Scientist: The target is the Acinetobacter protein TonB: MQKQTAETTQKSTQQNTSVPEEKFDVSNYKPANKAPPKYPEQALDRRLEGDCTIAYTVNAQGRVENPKAQGDCHPLFVRPALQAAKQFQYQPRKVNGQAVAVQNVKNTFQFRLAGAS

The starting antibody Fv, numbered sequentially along each chain, is: VH: EVQLQESGPSLVKPSQTLSLTCSVTGDSDTNNRWSWIRKFPGNKLEYMGYISKSGRRFYHPSLKSRISITRDTSKNQYYLQLNSVTTEDTATYYCARDYLEYWGQGTSVTVSS VL: DIVLTQSPATLSVTPGDSVSLSCRASQSISDYLHWYQQKSHESPRLLIKYADELESGIPSRFSGSGSGTDFTLSINSVETEDFGMYFCQQMSSLPLTFGGGTKLEIK

Computed backbone of the complex, before any changes:
Amino acid sequence: MQKQTAETTQKSTQQNTSVPEEKFDVSNYKPANKAPPKYPEQALDRRLEGDCTIAYTVNAQGRVENPKAQGDCHPLFVRPALQAAKQFQYQPRKVNGQAVAVQNVKNTFQFRLAGAS
Amino acid sequence: EVQLQESGPSLVKPSQTLSLTCSVTGDSDTNNRWSWIRKFPGNKLEYMGYISKSGRRFYHPSLKSRISITRDTSKNQYYLQLNSVTTEDTATYYCARDYLEYWGQGTSVTVSS
Amino acid sequence: DIVLTQSPATLSVTPGDSVSLSCRASQSISDYLHWYQQKSHESPRLLIKYADELESGIPSRFSGSGSGTDFTLSINSVETEDFGMYFCQQMSSLPLTFGGGTKLEIK
């Protein structure tokens, strides 16, 4: 049986408050624990691989809100990628001592079968 | 707020090419896929295909020889071209965002001599 | 192509009745099944995602259930604005496919 893996790559685009320091580097804004998404059985059966980018807001409590799949994600990967993104927890961003939401945070999940390349 | 509007001719003759436009307003750069769906008389829905923002395409196999979906990113417009139409292509045509969570109002097309 | 078969084709009810609409898939689609409503002269409206997840803004009288090949849309206490067409749609395989629809009409 082939090993199945799903990986994540995070891309972030910040839309934030009027109190930005010099530069908030959203590429360094990562969840504390990146559990991989579940590889869907139908994709395993058909040996499908692909990327699925999920965009979302990270709220002031460090939780994911309003996750949405970006359009090149194969339908089978959408649900597991959304579910994985919903489980992410971030250290809240603080501006002047107050926790703030970070908009347009992105994570790319990579669904790859070992030995398929 | 994202709005989708289909436009094009309401009447096309058999053997001609049907050309439709999906105009998108209020869009954000997070939307990456635009689909075309049609609804035949009798309420049968058929998924026709998509184009992604990056230009990746999918076409329904039964339409593959006749369909072209293209885009103009500078105008935020997405195009459907269906060649060699017959009366069986008479339908209401919709564009929809990403994974069909949001649909345009539809445009009715009749194929008749 | 994955074929979705909806039944019944037409369901005639009185407002206040509770109803169930069926969608059966030709092969397992796990829970990759969405439900849409389409009223006369309107676009399809997404009601339920992934078999049982209610879309934001949809009244709680709508619910979905099922997995694999058998799916149900339930409407608890039908209201006059609920009459119209209901379609299921699968998101397991391309091409995406739709059921033939159930017309919910006033008795």

Colleague: All structures and binding changes here are computed predictions, not lab measurements.

Scientist: What happens with heavy-chain Asn31Asp, Asn32Val and Lys53Gly?

Colleague: Only Asn32 starts with steady contacts, hydrogen bonding to target Gln70 and resting against Gln70 and Gly71. Predicted binding is much stronger, and this becomes the working design. Val32 only grazes the target, but Asp31 takes over at Gln70, bonds backbone to backbone with Gly71 and forms a salt bridge with target Lys106. Heavy-chain Tyr99 also settles against target Pro75. The better grip on this loop may explain the gain, though no single replacement can be credited.

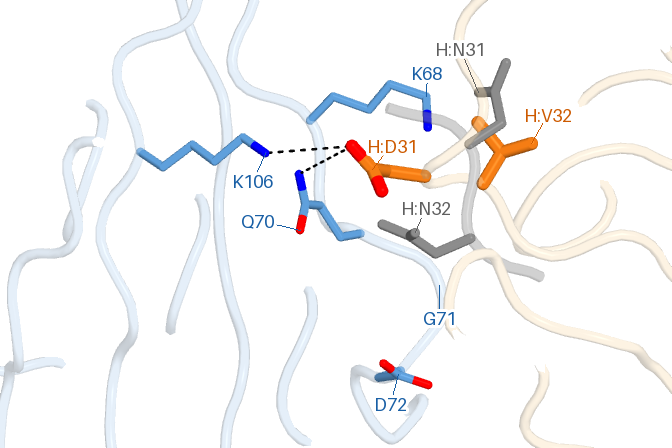
Heavy-chain Asn31Asp and Asn32Val near target Gln70, Gly71 and Lys106, with old side chains gray, new ones orange and target residues blue. Each close-up shows one of several predicted models, with close polar atoms joined by dashes; the text goes by what most predictions agree on, which may be fewer bonds.

Scientist: And heavy-chain Arg56Ser with light-chain Leu96Gly?

Colleague: Arg56 brushes target Asp72, and Leu96 has no lasting target contact. Computed binding goes down, so neither is kept. Ser56 still brushes Asp72 and Gly96 makes no steady contact, which leaves the drop unexplained.

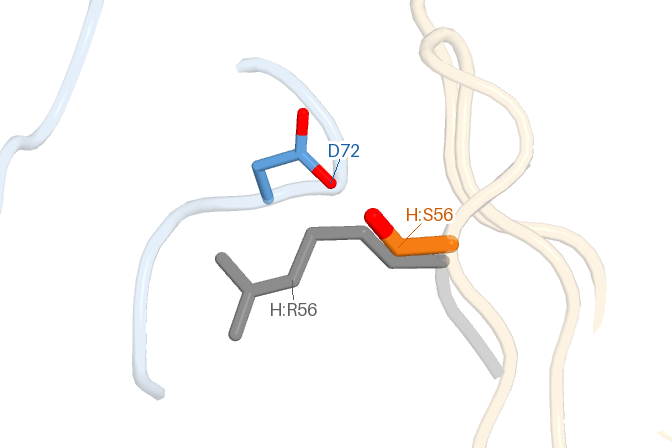
Heavy-chain Arg56Ser beside target Asp72.

Scientist: What about heavy-chain Arg97Trp and Tyr99Met, plus light-chain Tyr32Phe?

Colleague: Arg97 sits near the like-charged target Lys68. Tyr99 hydrogen bonds to the backbone of target Gln70 and Cys73 and packs against Pro75 and Val78. Tyr32 lies against target Gln42 and Leu76, bonding to the latter's backbone. The variant is far less likely to bind, by the model, which cannot place it reliably. Losing both tyrosine hydroxyls is a plausible cause, as is the bulky tryptophan.

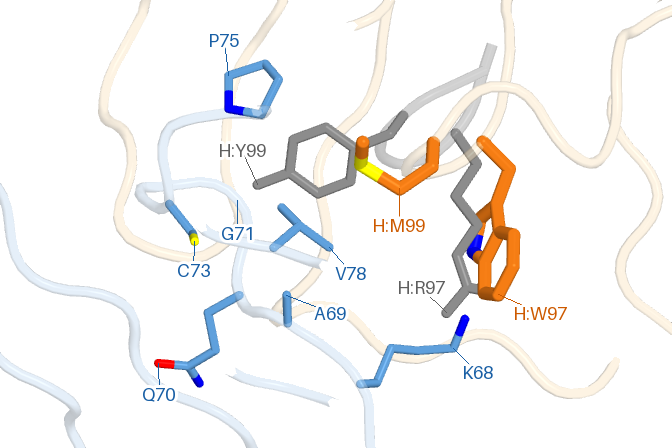
Heavy-chain Tyr99Met and Arg97Trp with target Lys68, Gln70, Cys73, Pro75 and Val78.

Scientist: How does light-chain Met91Gln fare?

Colleague: Met91 rests on target Pro75, in a helix. Predicted binding is weaker, so methionine stays. Gln91 keeps that contact and even adds a hydrogen bond to the proline's backbone. The bond may not repay the cost of pulling a polar amide out of water beside a nonpolar ring.

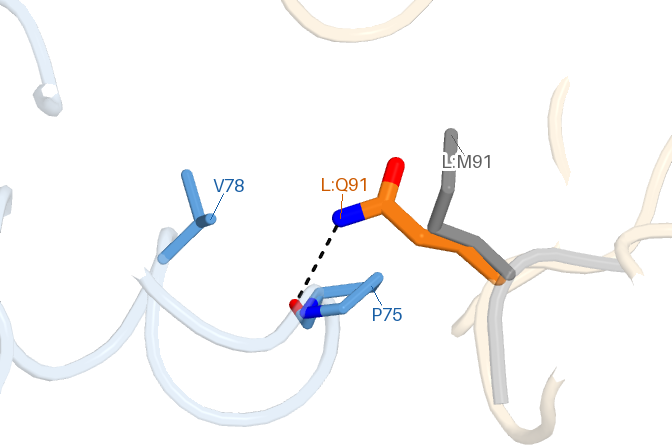
Light-chain Met91Gln next to target Pro75 and Val78.

Scientist: What does heavy-chain Arg33Trp do?

Colleague: Arg33, in CDR-H1, lies against target Gly71 and hydrogen bonds to the backbone there and at Cys73. The variant is expected to be a stronger binder and becomes the working design. Trp33 packs against Pro75, and an aromatic face probably suits that ring. Heavy-chain Asp31 and Gly53 gain bonds to the Gly71 backbone, although Asp31 loses its Gln70 hydrogen bond and Lys106 salt bridge and approaches the negative target Asp72.

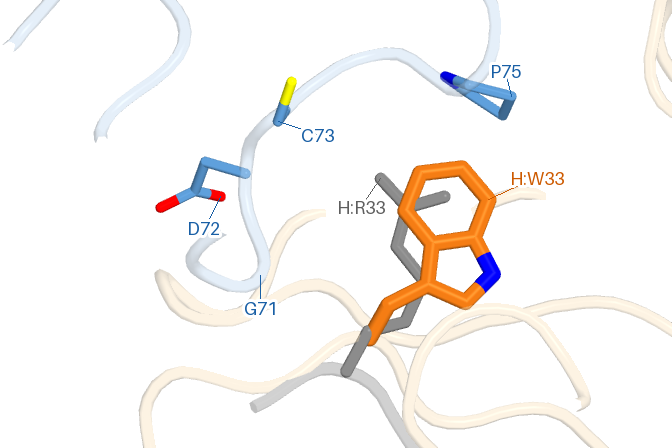
Heavy-chain Arg33Trp with target Gly71, Cys73 and Pro75.

Scientist: And heavy-chain Phe58Gly?

Colleague: Phe58, in CDR-H2, makes no consistent target contact. Computed binding is about the same, and the replacement is not kept. Gly58 is also out of contact. Elsewhere, heavy-chain Asp31 regains target Lys106 while losing a bond to Gly71, among other shifts that seem to cancel.

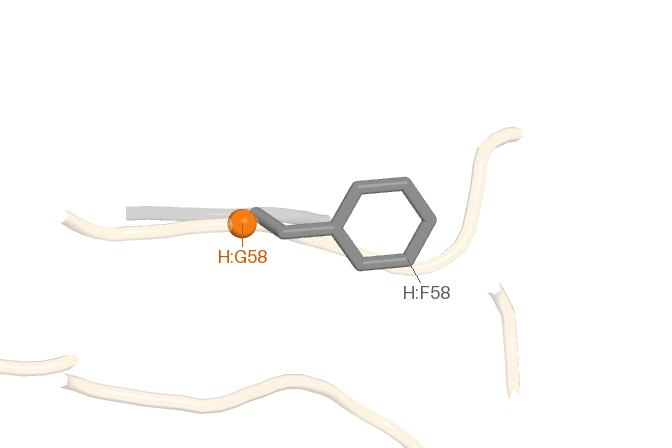
Heavy-chain Phe58Gly, with no target residue close enough to draw.

Scientist: What about heavy-chain Arg56Lys?

Colleague: In the working design, Arg56 has no steady hold on the target. Predicted binding hardly changes, so arginine remains. Lysine keeps the positive charge and likewise stays clear of the target.

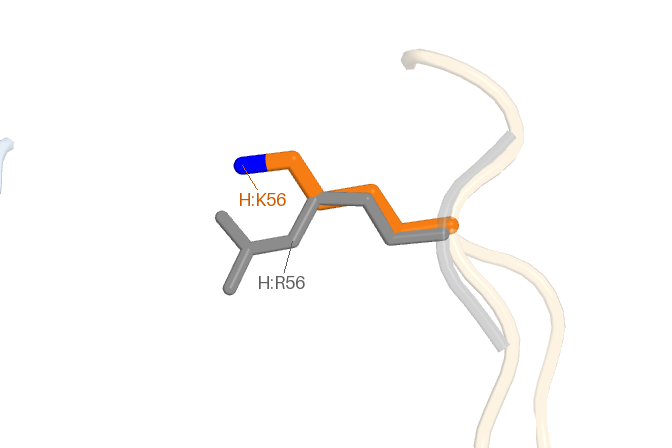
Heavy-chain Arg56Lys, with no target residue within drawing range.

Scientist: Suppose a step combines heavy-chain Asp29Gln, Ser54Arg and Tyr99Phe?

Colleague: Asp29 forms a salt bridge with target Lys68, Ser54 hydrogen bonds to Asp72, and Tyr99 bonds to the loop backbone while contacting Cys73, Pro75 and Val78. Computed binding falls sharply, and the step is discarded. Arg54 gains a salt bridge with Asp72, but Gln29 loses the one with Lys68, and Phe99 retains only Val78. Heavy-chain Gly53 also lets go of Gly71. The missing tyrosine hydroxyl may matter, though this step doesn't isolate it.

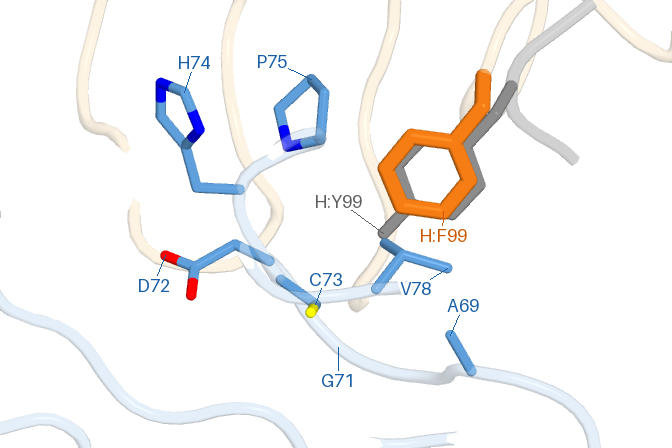
Heavy-chain Tyr99Phe among target Gly71, Cys73, Pro75 and Val78.

Scientist: How about heavy-chain Gly53Val with light-chain Ser30Ala?

Colleague: Gly53 bonds backbone to backbone with target Gly71, and Ser30 sits against target Gln42. The model makes this pair much less likely to bind, so it is dropped. Val53 loses the bond, Ala30 barely reaches Gln42, and heavy-chain Asp29 parts from Lys68. A branched side chain at 53 may hinder the close approach that glycine allows.

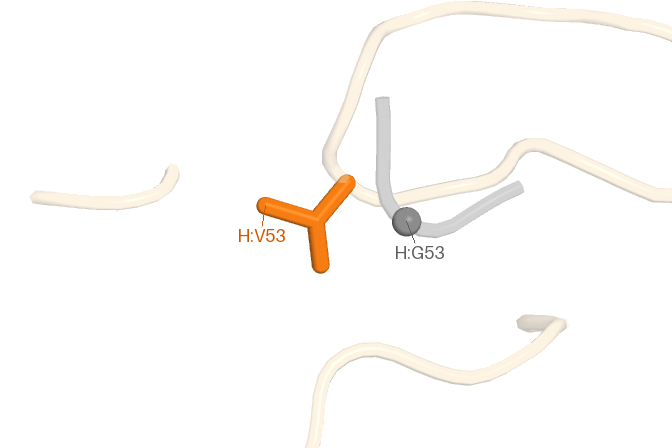
Heavy-chain Gly53Val, with the old binder laid onto the new pose and no target residue near enough to draw.

Scientist: And heavy-chain Trp33Leu with Asp98Glu?

Colleague: Trp33 covers target Pro75, while Asp98 makes a salt bridge with Lys68. This variant is expected to be a weaker binder and is set aside. Leu33 only skims Gly71, and Glu98 hardly meets Lys68, though heavy-chain Tyr50 picks up Asp72. Keeping nonpolar character and charge is apparently not enough when shape and length change.

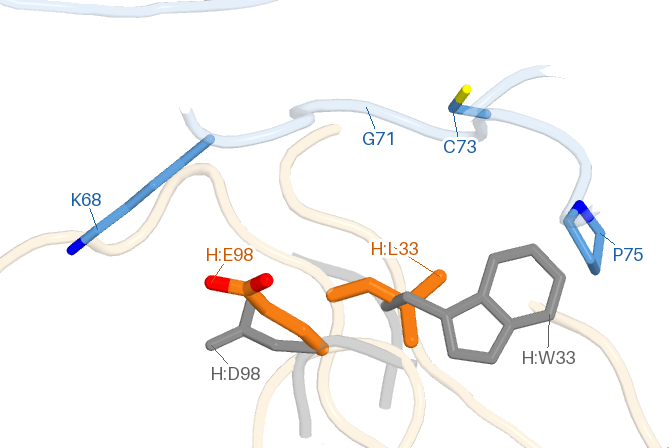
Heavy-chain Trp33Leu and Asp98Glu with target Lys68, Gly71 and Pro75.

Scientist: What comes of heavy-chain Trp33Asn with light-chain Tyr50Gln and Glu53Gln?

Colleague: Trp33 lies on target Pro75. In CDR-L2, Tyr50 packs against target Arg79 and Glu53 pairs with its charge. Predicted binding is far weaker, with no trustworthy pose, so all are rejected. Removing aromatic surface and a salt bridge together probably loosens both patches.

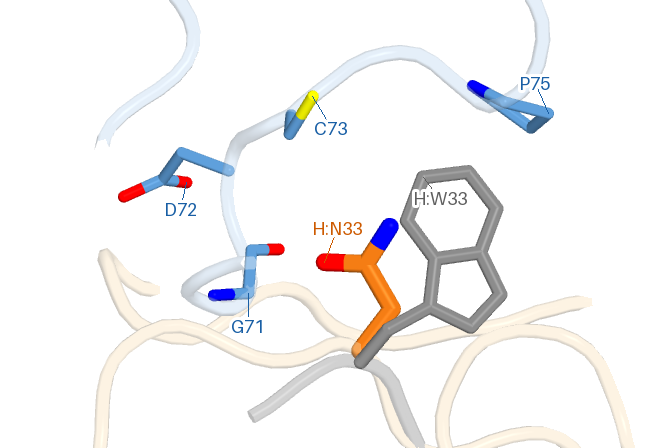
Heavy-chain Trp33Asn, laid onto the earlier design's pose, near target Gly71, Cys73 and Pro75.

Scientist: And heavy-chain Tyr99Ser with light-chain Glu53Val?

Colleague: Tyr99 spans the target's loop backbone and neighboring helix, and Glu53 bridges to Arg79. Computed binding drops steeply, so the working design stands. The variant's placement is uncertain. Serine has a hydroxyl, but presumably lacks the reach and packing surface of tyrosine, while valine cannot pair with a charge.

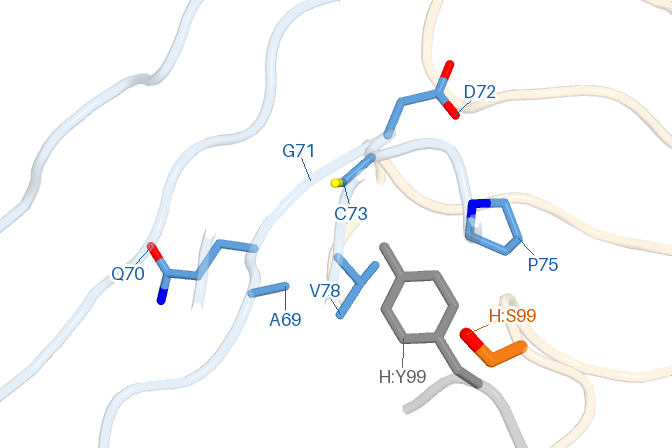
Heavy-chain Tyr99Ser with target Gln70, Cys73, Pro75 and Val78.

Scientist: What about heavy-chain Asp98Ser with light-chain Tyr32Leu?

Colleague: Asp98 pairs with target Lys68, and Tyr32 contacts Gln42 and Leu76. By the model, binding is much less likely, and neither is carried forward. No dependable pose emerges. Serine gives up the charge and leucine cannot make tyrosine's bond to the Leu76 backbone, so either could be responsible.

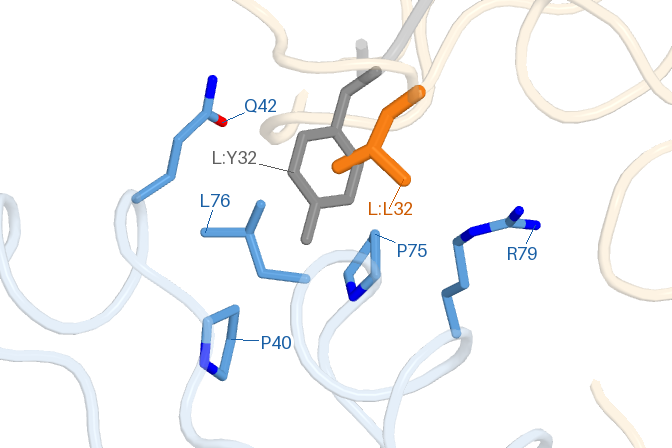
Light-chain Tyr32Leu near target Gln42, Leu76 and Arg79.

Scientist: How do light-chain Ile29Val and Tyr32Asp fare?

Colleague: Ile29 just brushes target Gln42, while Tyr32 packs against it and holds Leu76. A much weaker binder is expected, with no settled pose, and both are dropped. I suspect the aspartate more, since it puts a short, charged group where a ring meets nonpolar Leu76, but the effects aren't separated.

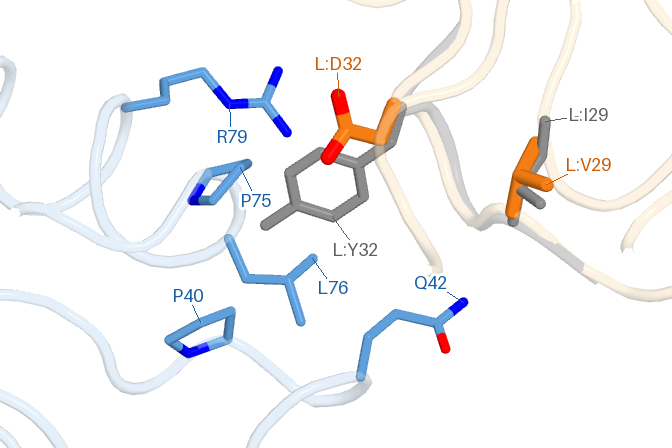
Light-chain Tyr32Asp and Ile29Val, laid onto the earlier design's pose, near target Gln42, Leu76 and Arg79.

Scientist: And heavy-chain Asp31Arg with light-chain Ser30Asn?

Colleague: Asp31 lies against target Gln70 and bonds to the Gly71 backbone, close to the like-charged Asp72. Ser30 touches target Gln42. Predicted binding is much weaker, so the pair is discarded. Arg31 removes the repulsion but keeps only the packing and the backbone-to-backbone bond. Asn30 merely grazes Glu41 and Gln42, and heavy-chain Asp29 loses Lys68. The larger side chains may unsettle the fit.

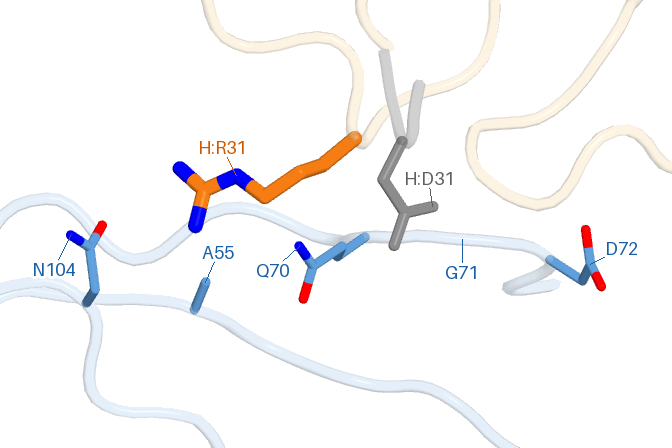
Heavy-chain Asp31Arg with target Gln70, Gly71 and Asp72.

Scientist: What happens with heavy-chain Trp34Phe and Arg56Lys?

Colleague: Neither old residue contacts the target steadily. Computed binding goes up, and this becomes the working design. The new residues make no steady contact either. Because Arg56Lys alone changed little, Phe34 or the combination is the likelier cause, perhaps through internal packing beside Trp33.

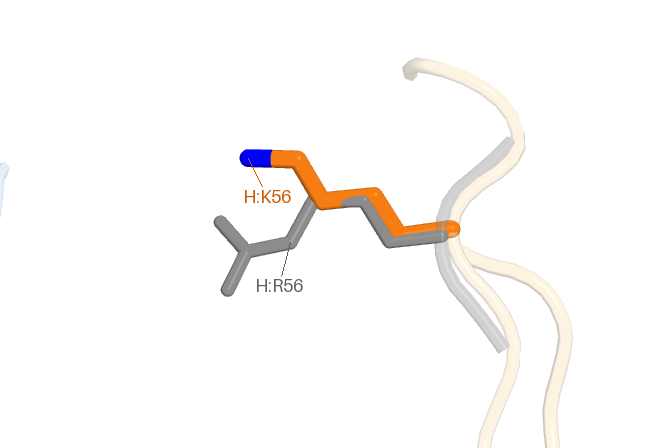
Heavy-chain Arg56Lys, with no target residue close enough to show.

Scientist: And light-chain Glu53His?

Colleague: Glu53 forms a salt bridge with target Arg79. Predicted binding is essentially unchanged, and glutamate stays. His53 has no lasting contact, so this bridge seems dispensable, perhaps because light-chain Asp31 also pairs with Arg79. That suggests the accompanying replacements mattered more when Glu53 was changed earlier.

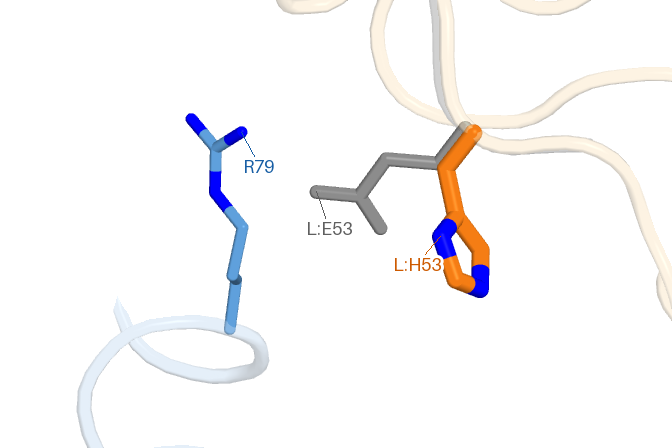
Light-chain Glu53His beside target Arg79.

Scientist: Which design is best overall?

Colleague: The one with heavy-chain Asn31Asp, Asn32Val, Arg33Trp, Trp34Phe, Lys53Gly and Arg56Lys, and the original light chain. Its interface is confidently modelled, and its predicted binding is far stronger than at the start: VH: EVQLQESGPSLVKPSQTLSLTCSVTGDSDTDVWFSWIRKFPGNKLEYMGYISGSGKRFYHPSLKSRISITRDTSKNQYYLQLNSVTTEDTATYYCARDYLEYWGQGTSVTVSS VL: DIVLTQSPATLSVTPGDSVSLSCRASQSISDYLHWYQQKSHESPRLLIKYADELESGIPSRFSGSGSGTDFTLSINSVETEDFGMYFCQQMSSLPLTFGGGTKLEIK

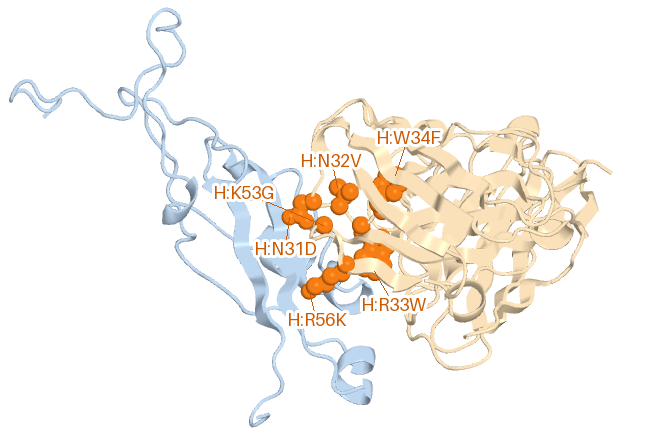
The whole final complex, with the target pale blue, the binder pale orange and side chains that differ from the start as orange spheres.

Scientist: So what does this target want from a binder?

Colleague: The predictions favor a close grip on its loop from Lys68 to Cys73. On the heavy chain, that means aspartates at 29 and 98 for Lys68, Asp31 and a compact Gly53 at the Gly71 backbone, and serines at 52 and 54 for Asp72. Target Pro75 is best served by aromatic or nonpolar partners: heavy-chain Trp33 and Tyr99, and light-chain Met91.

On the light chain, the favored design has Tyr32 against Leu76, Ser30 at Gln42, Ser92 bonding to Gln42 and Arg46, and Tyr50 and Asp31 at Arg79, while Glu53 looks optional. Every step replacing heavy-chain Tyr99 or light-chain Tyr32 has far weaker predicted binding, though always with other replacements alongside. The predictions argue against giving up those tyrosines, shrinking heavy-chain Trp33, adding bulk against the target loop, or trading nonpolar packing at Pro75 for an extra hydrogen bond.